Client: The target is a DUF86 domain-containing protein from Sphingomonas.

Target sequence: MRDIIEDARRIESFIDGMTLHDFIASERTLFAVERLLQRITEAAVQIDPNDAEQLSTDLPVAKMRGLGNRLRHEYRDLDRGMVFEIARVEVPALGAAAEIALEIELSDGH

Starting minibinder: MLTKAEKEAKVSEKTKKVIRKRLRRPPSSPRERRGTILLLALILIQLMRSFGFTPEEAKEFIREVARQ

All structures and outcomes here are computed, not measured. How does Arg33Glu/Arg34Glu look for binding?

Consultant: Unremarkable, with predicted binding about unchanged. The binder gives up a salt bridge to target Glu105 and a hydrogen bond to the backbone of target Arg39, and the new glutamates sit near the target's acidic Glu105 and Asp3. The contacts don't explain why this costs so little. The starting sequence remains the working design.

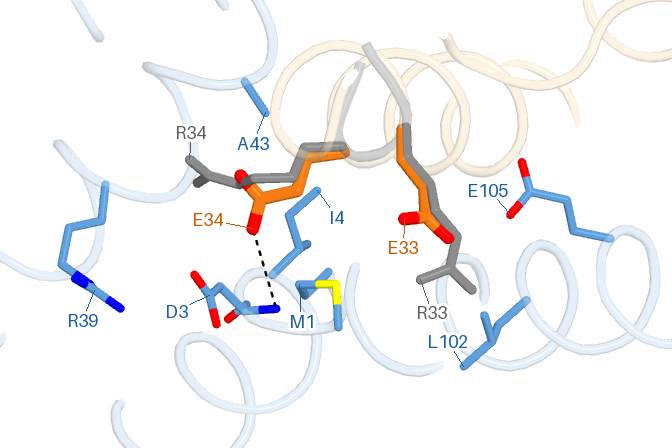
Arg33Glu/Arg34Glu near target Met1, Asp3, Arg39 and Glu105, with old side chains gray, new ones orange and target residues blue. Here and below, any dashes link polar atoms that lie close in one sampled model; the description keeps to bonds found in a majority of the models.

Client: Does Arg34Phe/Gln46Ile make the binder stick better?

Consultant: No, predicted binding is far worse. Phe34 trades the hydrogen bond to target Arg39 for contact with target Met1. Ile46 settles against target Leu55, Asp58 and Leu59, where the glutamine made little contact, but the binder's Leu38, Leu42 and Leu44 each lose a nonpolar partner. That looser packing may outweigh the gains.

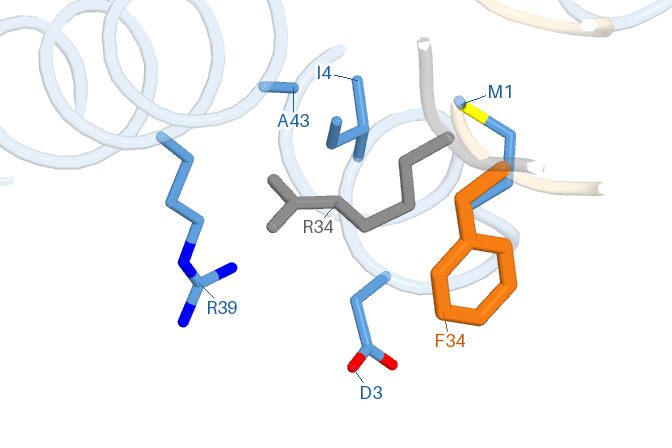
Arg34Phe beside target Met1, Asp3, Arg39 and Ala43.

Client: Is Ile43Leu/Leu44Glu harmful or helpful?

Consultant: Harmful, according to the prediction. Leu43 loses the isoleucine's contact with target Leu55. Glu44 hydrogen-bonds to the backbone of target Ala101, but no longer reaches target Ile104 and puts a charge against a nonpolar patch. Either swap could be responsible.

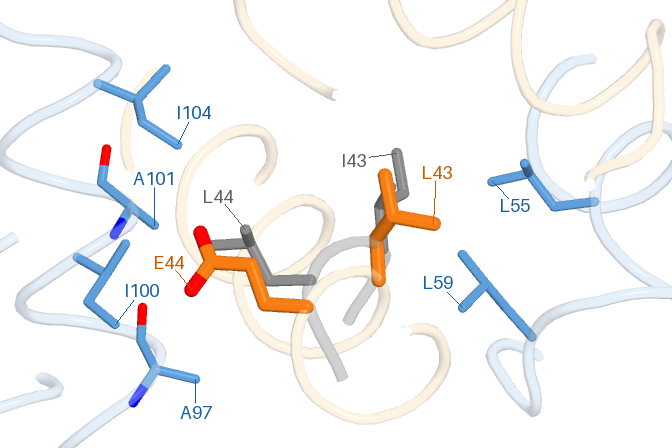
Ile43Leu/Leu44Glu with target Leu55, Ile100, Ala101 and Ile104.

Client: How does Arg34Val/Ile37Ala look?

Consultant: Very poor; modelled binding deteriorates sharply. The binder's Ile37 lies against target Ala98, Ala101, Leu102 and Glu105, whereas alanine reaches only target Met1. Val34 touches target Ala43 and Gln46 but cannot make the arginine's hydrogen bond. Lost packing along the target helix is a plausible cause, though the swaps aren't separated.

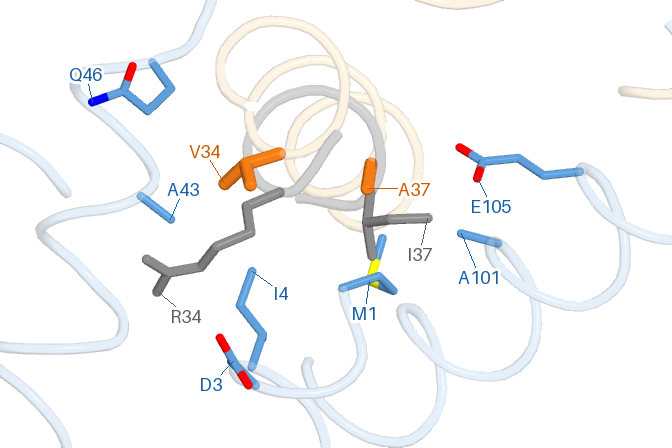
Arg34Val/Ile37Ala among target Met1, Ala43, Gln46, Ala101 and Glu105.

Client: Does Val18Asn/Ile37Val give a tighter hold?

Consultant: No, it weakens predicted binding. Polar Asn18 keeps target Asp51 but lets go of Gln54 and Leu55, while the shorter Val37 keeps target Ala98 and Leu102 but loses Ala101 and Glu105. Both sites make less contact, which probably accounts for the decline.

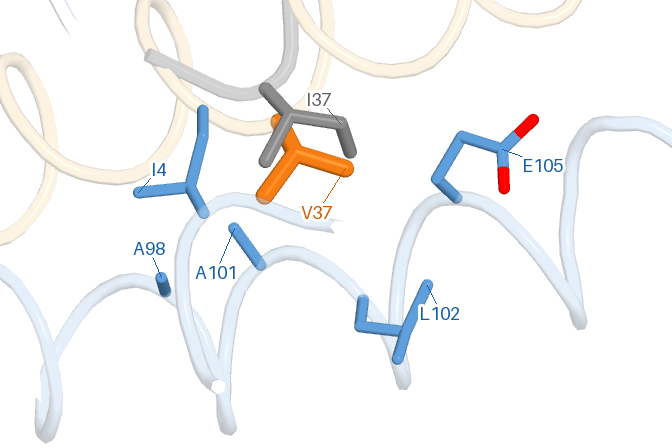
Ile37Val facing target Ala98, Ala101, Leu102 and Glu105.

Client: Does Ile37Glu/Leu38Lys hurt or help?

Consultant: It is predicted to hurt badly. Ile37 normally rests on the target helix around Ala101, and Leu38 on target Ala43, Ala44, Ile47 and Leu94. The mutant can't be placed reliably, so its contacts are unknown, but burying charges on these largely nonpolar surfaces is likely costly.

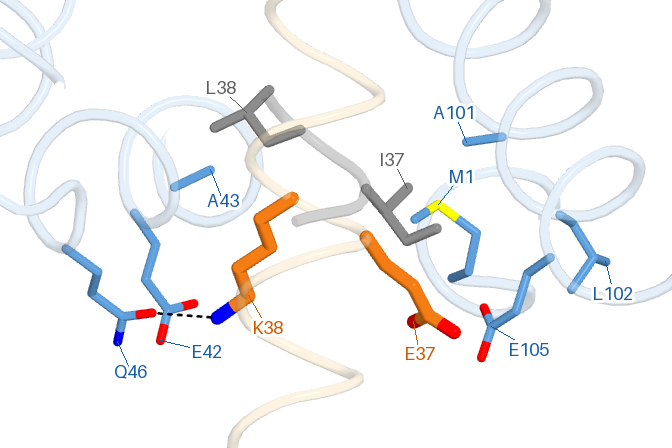
Ile37Glu/Leu38Lys with target Ala43, Gln46, Ala101 and Leu102.

Client: What is the outlook for Thr15Val/Arg63Lys?

Consultant: Promising: predicted binding improves. Val15 touches target Leu55 as threonine did, but with a methyl in place of the hydroxyl. Lys63 exchanges the arginine's hydrogen bond to target Ser107 for packing against target Ile104. Either may provide a better nonpolar match, and both are carried into the working design.

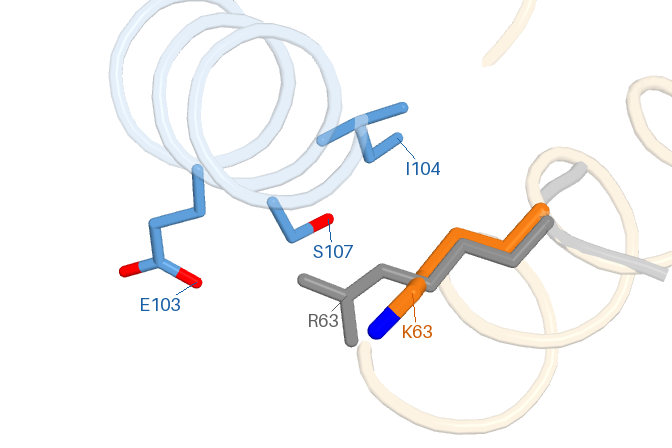
Arg63Lys near target Glu103, Ile104 and Ser107.

Client: Does adding Leu23Phe/Gln46Phe make it stick better?

Consultant: No, computed binding stays roughly where it was. Phe23 leans on target Ile104, which the leucine only grazed, but binder Leu44 loses that same partner. Phe46 keeps the glutamine's contacts with target Asp58 and Leu59, minus a hydrogen bond to the latter's backbone. Gains and losses seem to cancel, and neither swap is kept.

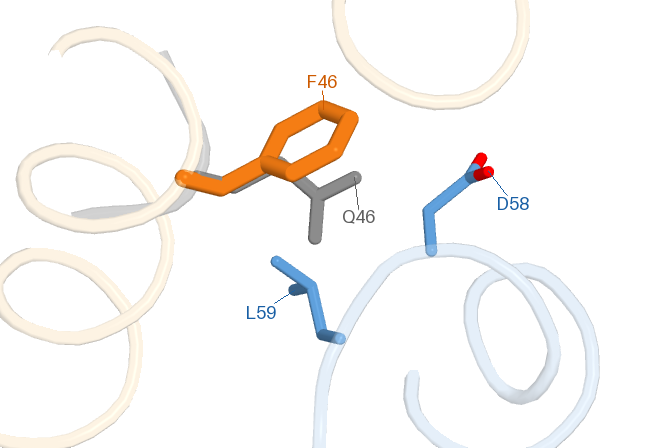
Gln46Phe beside target Asp58 and Leu59.

Client: Is Lys21Arg/Gln46Tyr harmful or helpful?

Consultant: Helpful, the prediction suggests. Arg21 keeps the salt bridge to target Asp51, drops the one to target Asp48 and hydrogen-bonds to target Gln54. Tyr46 lies against target Asp58 and Leu59, hydrogen-bonding to the aspartate instead of the leucine's backbone. Binder Lys14 also engages target Leu55, Thr57 and Asp58. A ring bearing a hydroxyl may suit this partly acidic, partly nonpolar spot, though the credit belongs to the pair. Both join the working design.

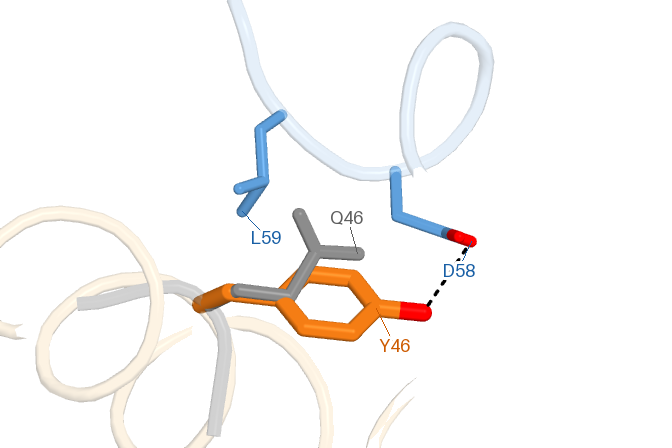
Gln46Tyr beside target Asp58 and Leu59.

Client: How does Arg33Glu/Leu38Ala look for binding?

Consultant: Unremarkable, with little predicted change, so it isn't adopted. Glu33 loses the salt bridge to target Glu105. Ala38 retains target Ala43 and Ile47 but no longer reaches Ala44, Met64 or Leu94. New contacts from binder Pro27, Arg34 and Ile37 may compensate.

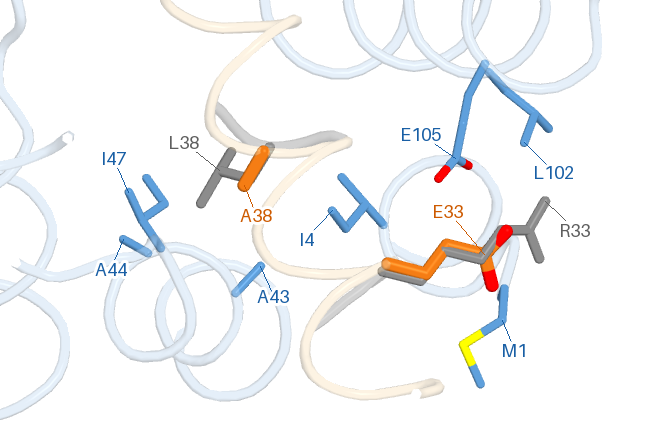
Arg33Glu/Leu38Ala with target Ala43, Ala44, Ile47 and Glu105.

Client: Does Arg33Glu/Arg34Glu improve the current working design?

Consultant: No, predicted binding again barely moves. Here Arg34 has a salt bridge to target Asp3 and hydrogen bonds to target Arg39 and Gln46. All vanish, as does Arg33's bridge to target Glu105, while Glu34 rests on target Ile4 and Ala43. These polar links apparently contribute little overall.

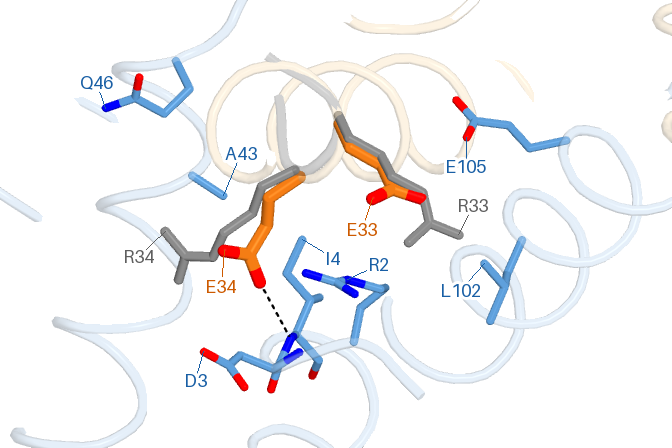
Arg33Glu/Arg34Glu near target Asp3, Ile4, Ala43 and Glu105.

Client: Would Arg33His/Tyr46Ser help or harm?

Consultant: It does considerable harm in the prediction. His33 replaces the salt bridge to target Glu105 with a hydrogen bond. Ser46 hardly reaches target Asp58 and Leu59, and binder Lys14 loses target Leu55, Thr57 and Asp58. Since position 33 tolerates glutamate in other mutants, losing the tyrosine is the likelier cause.

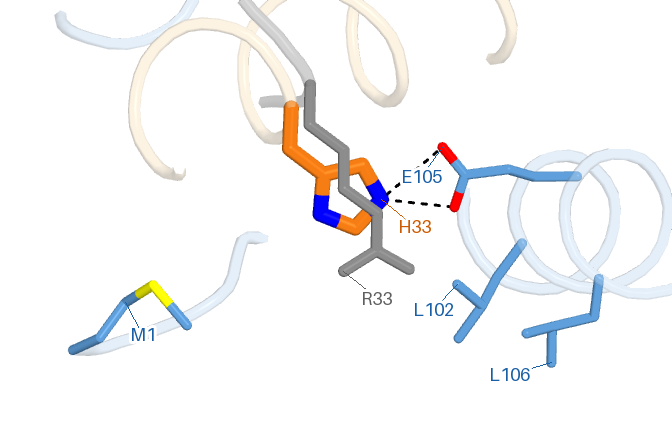
Arg33His among target Met1, Leu102, Glu105 and Leu106.

Client: How does Val18Tyr/Tyr46Arg fare?

Consultant: Poorly; modelled binding deteriorates. Tyr18 touches target Asp51 and Leu55 but loses the valine's contact with target Gln54. Arg46 stays against target Asp58 and Leu59, yet forms neither the tyrosine's hydrogen bond nor a salt bridge, and binder Lys14 loses the same links again. An opposite charge nearby seems not to be enough.

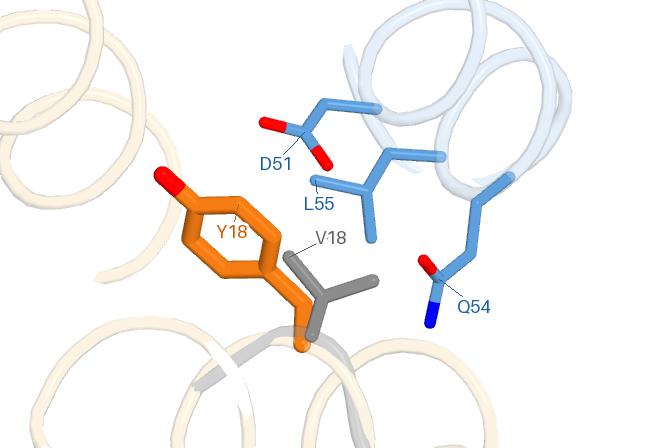
Val18Tyr facing target Asp51, Gln54 and Leu55.

Client: Does Leu42Phe/Leu44Ile strengthen the grip?

Consultant: No, it is expected to weaken it greatly. Phe42 leaves target Leu59 and picks up target Ile47, Val61 and Leu94, while Ile44 keeps the leucine's partners. Binder Lys14 loses its links around target Asp58. The bulky ring or the altered branching may shift how the helix sits, despite the added contacts.

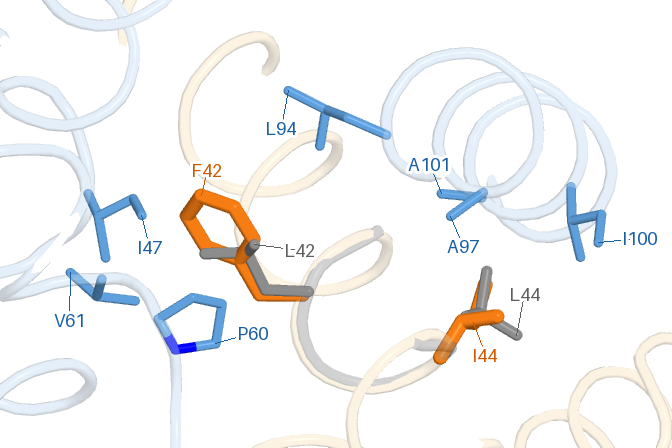
Leu42Phe/Leu44Ile with target Ile47, Pro60, Val61, Leu94 and Ile100.

Client: Is Leu23Met/Ile43Lys harmful or helpful?

Consultant: Very harmful, as modelled, and the binder docks differently. Met23 has no lasting contact where leucine now touches target Ile104. Lys43 only brushes the target, whereas isoleucine sits against its Leu55 and Leu59. A charge probably suits those leucines poorly, although either swap may contribute.

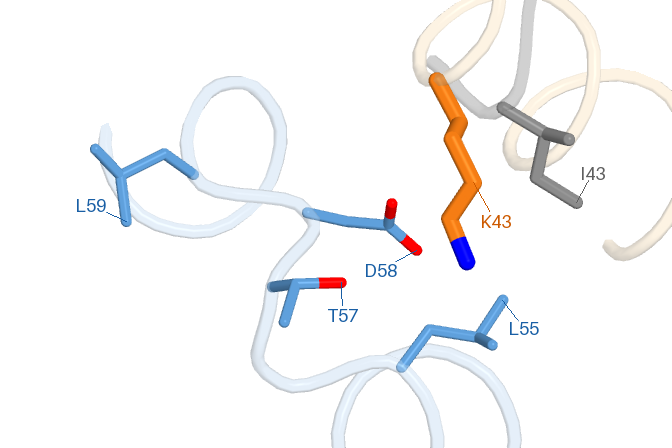
Ile43Lys near target Leu55, Thr57, Asp58 and Leu59.

Client: How does Gly35Ala/Leu38Phe look?

Consultant: Poor; predicted binding falls. Ala35 presses on target Gln46 and Ile47, which glycine scarcely met. Phe38 gains target Ile4 and Ile40 but loses Ile47, and binder Lys14 parts from target Leu55, Thr57 and Asp58. There may be too little room for the added bulk.

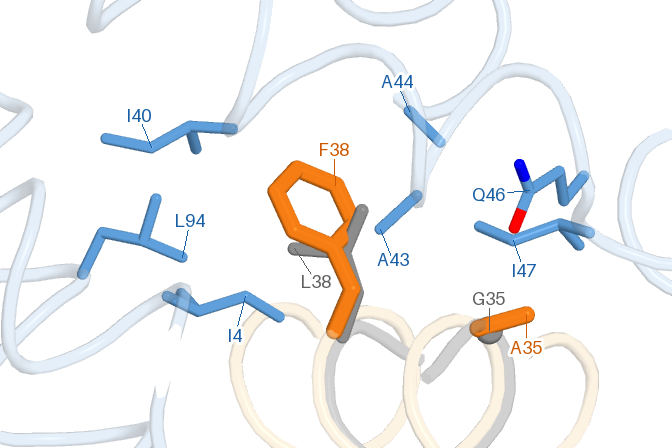
Gly35Ala/Leu38Phe among target Ile4, Ile40, Gln46 and Ile47.

Client: Does Ala41Ile/Lys59Ala make the binder stick better?

Consultant: No, computed binding is much worse. Ile41 adds target Leu94 to the alanine's contacts with target Ala97 and Ala98, possibly wedging the helices apart. Ala59 loses the lysine's salt bridge to target Glu103 and its contact with target Ile100. Their effects can't be told apart.

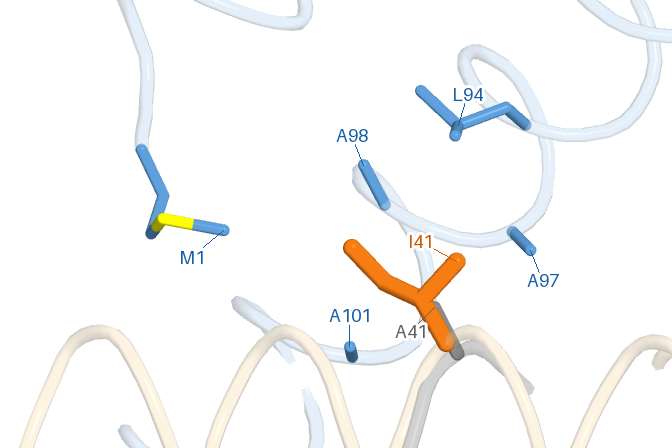
Ala41Ile facing target Leu94, Ala97, Ala98 and Ala101.

Client: Does Arg21Tyr/Arg49Trp hurt or help?

Consultant: It hurts a great deal, by the prediction. Tyr21 finds no stable partner, giving up the salt bridge to target Asp51 and the hydrogen bond to target Gln54. Trp49 touches target Ala93 instead of pairing with target Glu90. One or both charge pairs may matter, or the rings may simply fit badly.

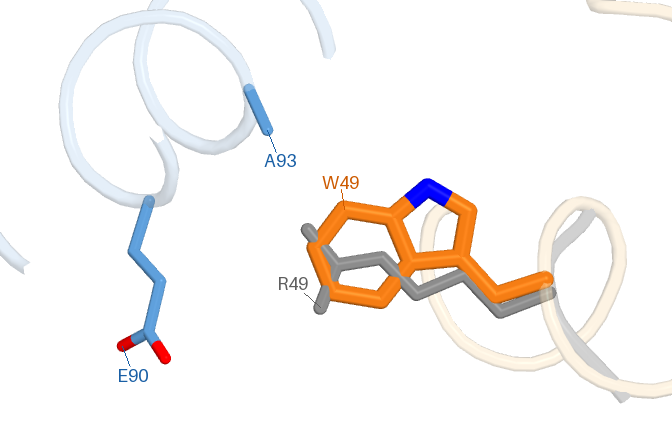
Arg49Trp beside target Glu90 and Ala93.

Client: Which design comes out best overall?

Consultant: The one carrying Thr15Val/Lys21Arg/Gln46Tyr/Arg63Lys. It is predicted to bind far better than the start, with a confidently modelled interface.

Its sequence: MLTKAEKEAKVSEKVKKVIRRRLRRPPSSPRERRGTILLLALILIYLMRSFGFTPEEAKEFIKEVARQ

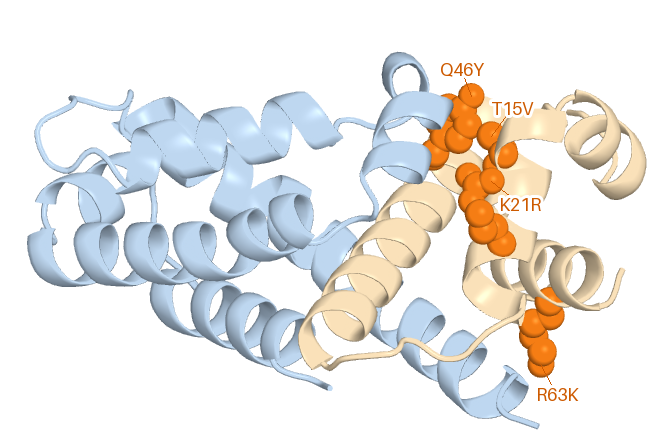
The final complex, with the target pale blue, the binder pale orange and side chains that differ from the start as orange spheres.

Client: What does this target want from a binder?

Consultant: The predictions favor a closely fitted nonpolar face on the binder's third helix. Ile37, Ala41 and Leu44 follow the target helix from Ala97 to Glu105, while binder Leu38, Leu42 and Ile43 cover target Ile47, Leu55, Leu59 and Met64. Beside these, they favor valines at binder positions 15 and 18 against target Leu55, Lys63 against target Ile104, and Tyr46 with Lys14 at target Asp58. They also favor keeping positive residues at binder positions 21, 49 and 59, opposite target Asp51, Glu90 and Glu103.

Because the swaps come in pairs, individual roles are inferences. Still, the predictions argue against charges on the binder's nonpolar face, extra bulk at 35, 38, 41 or 42, shortening Ile37 and replacing Tyr46. They tolerate glutamates at 33 and 34, and even alanine at 38, but show no gain from them.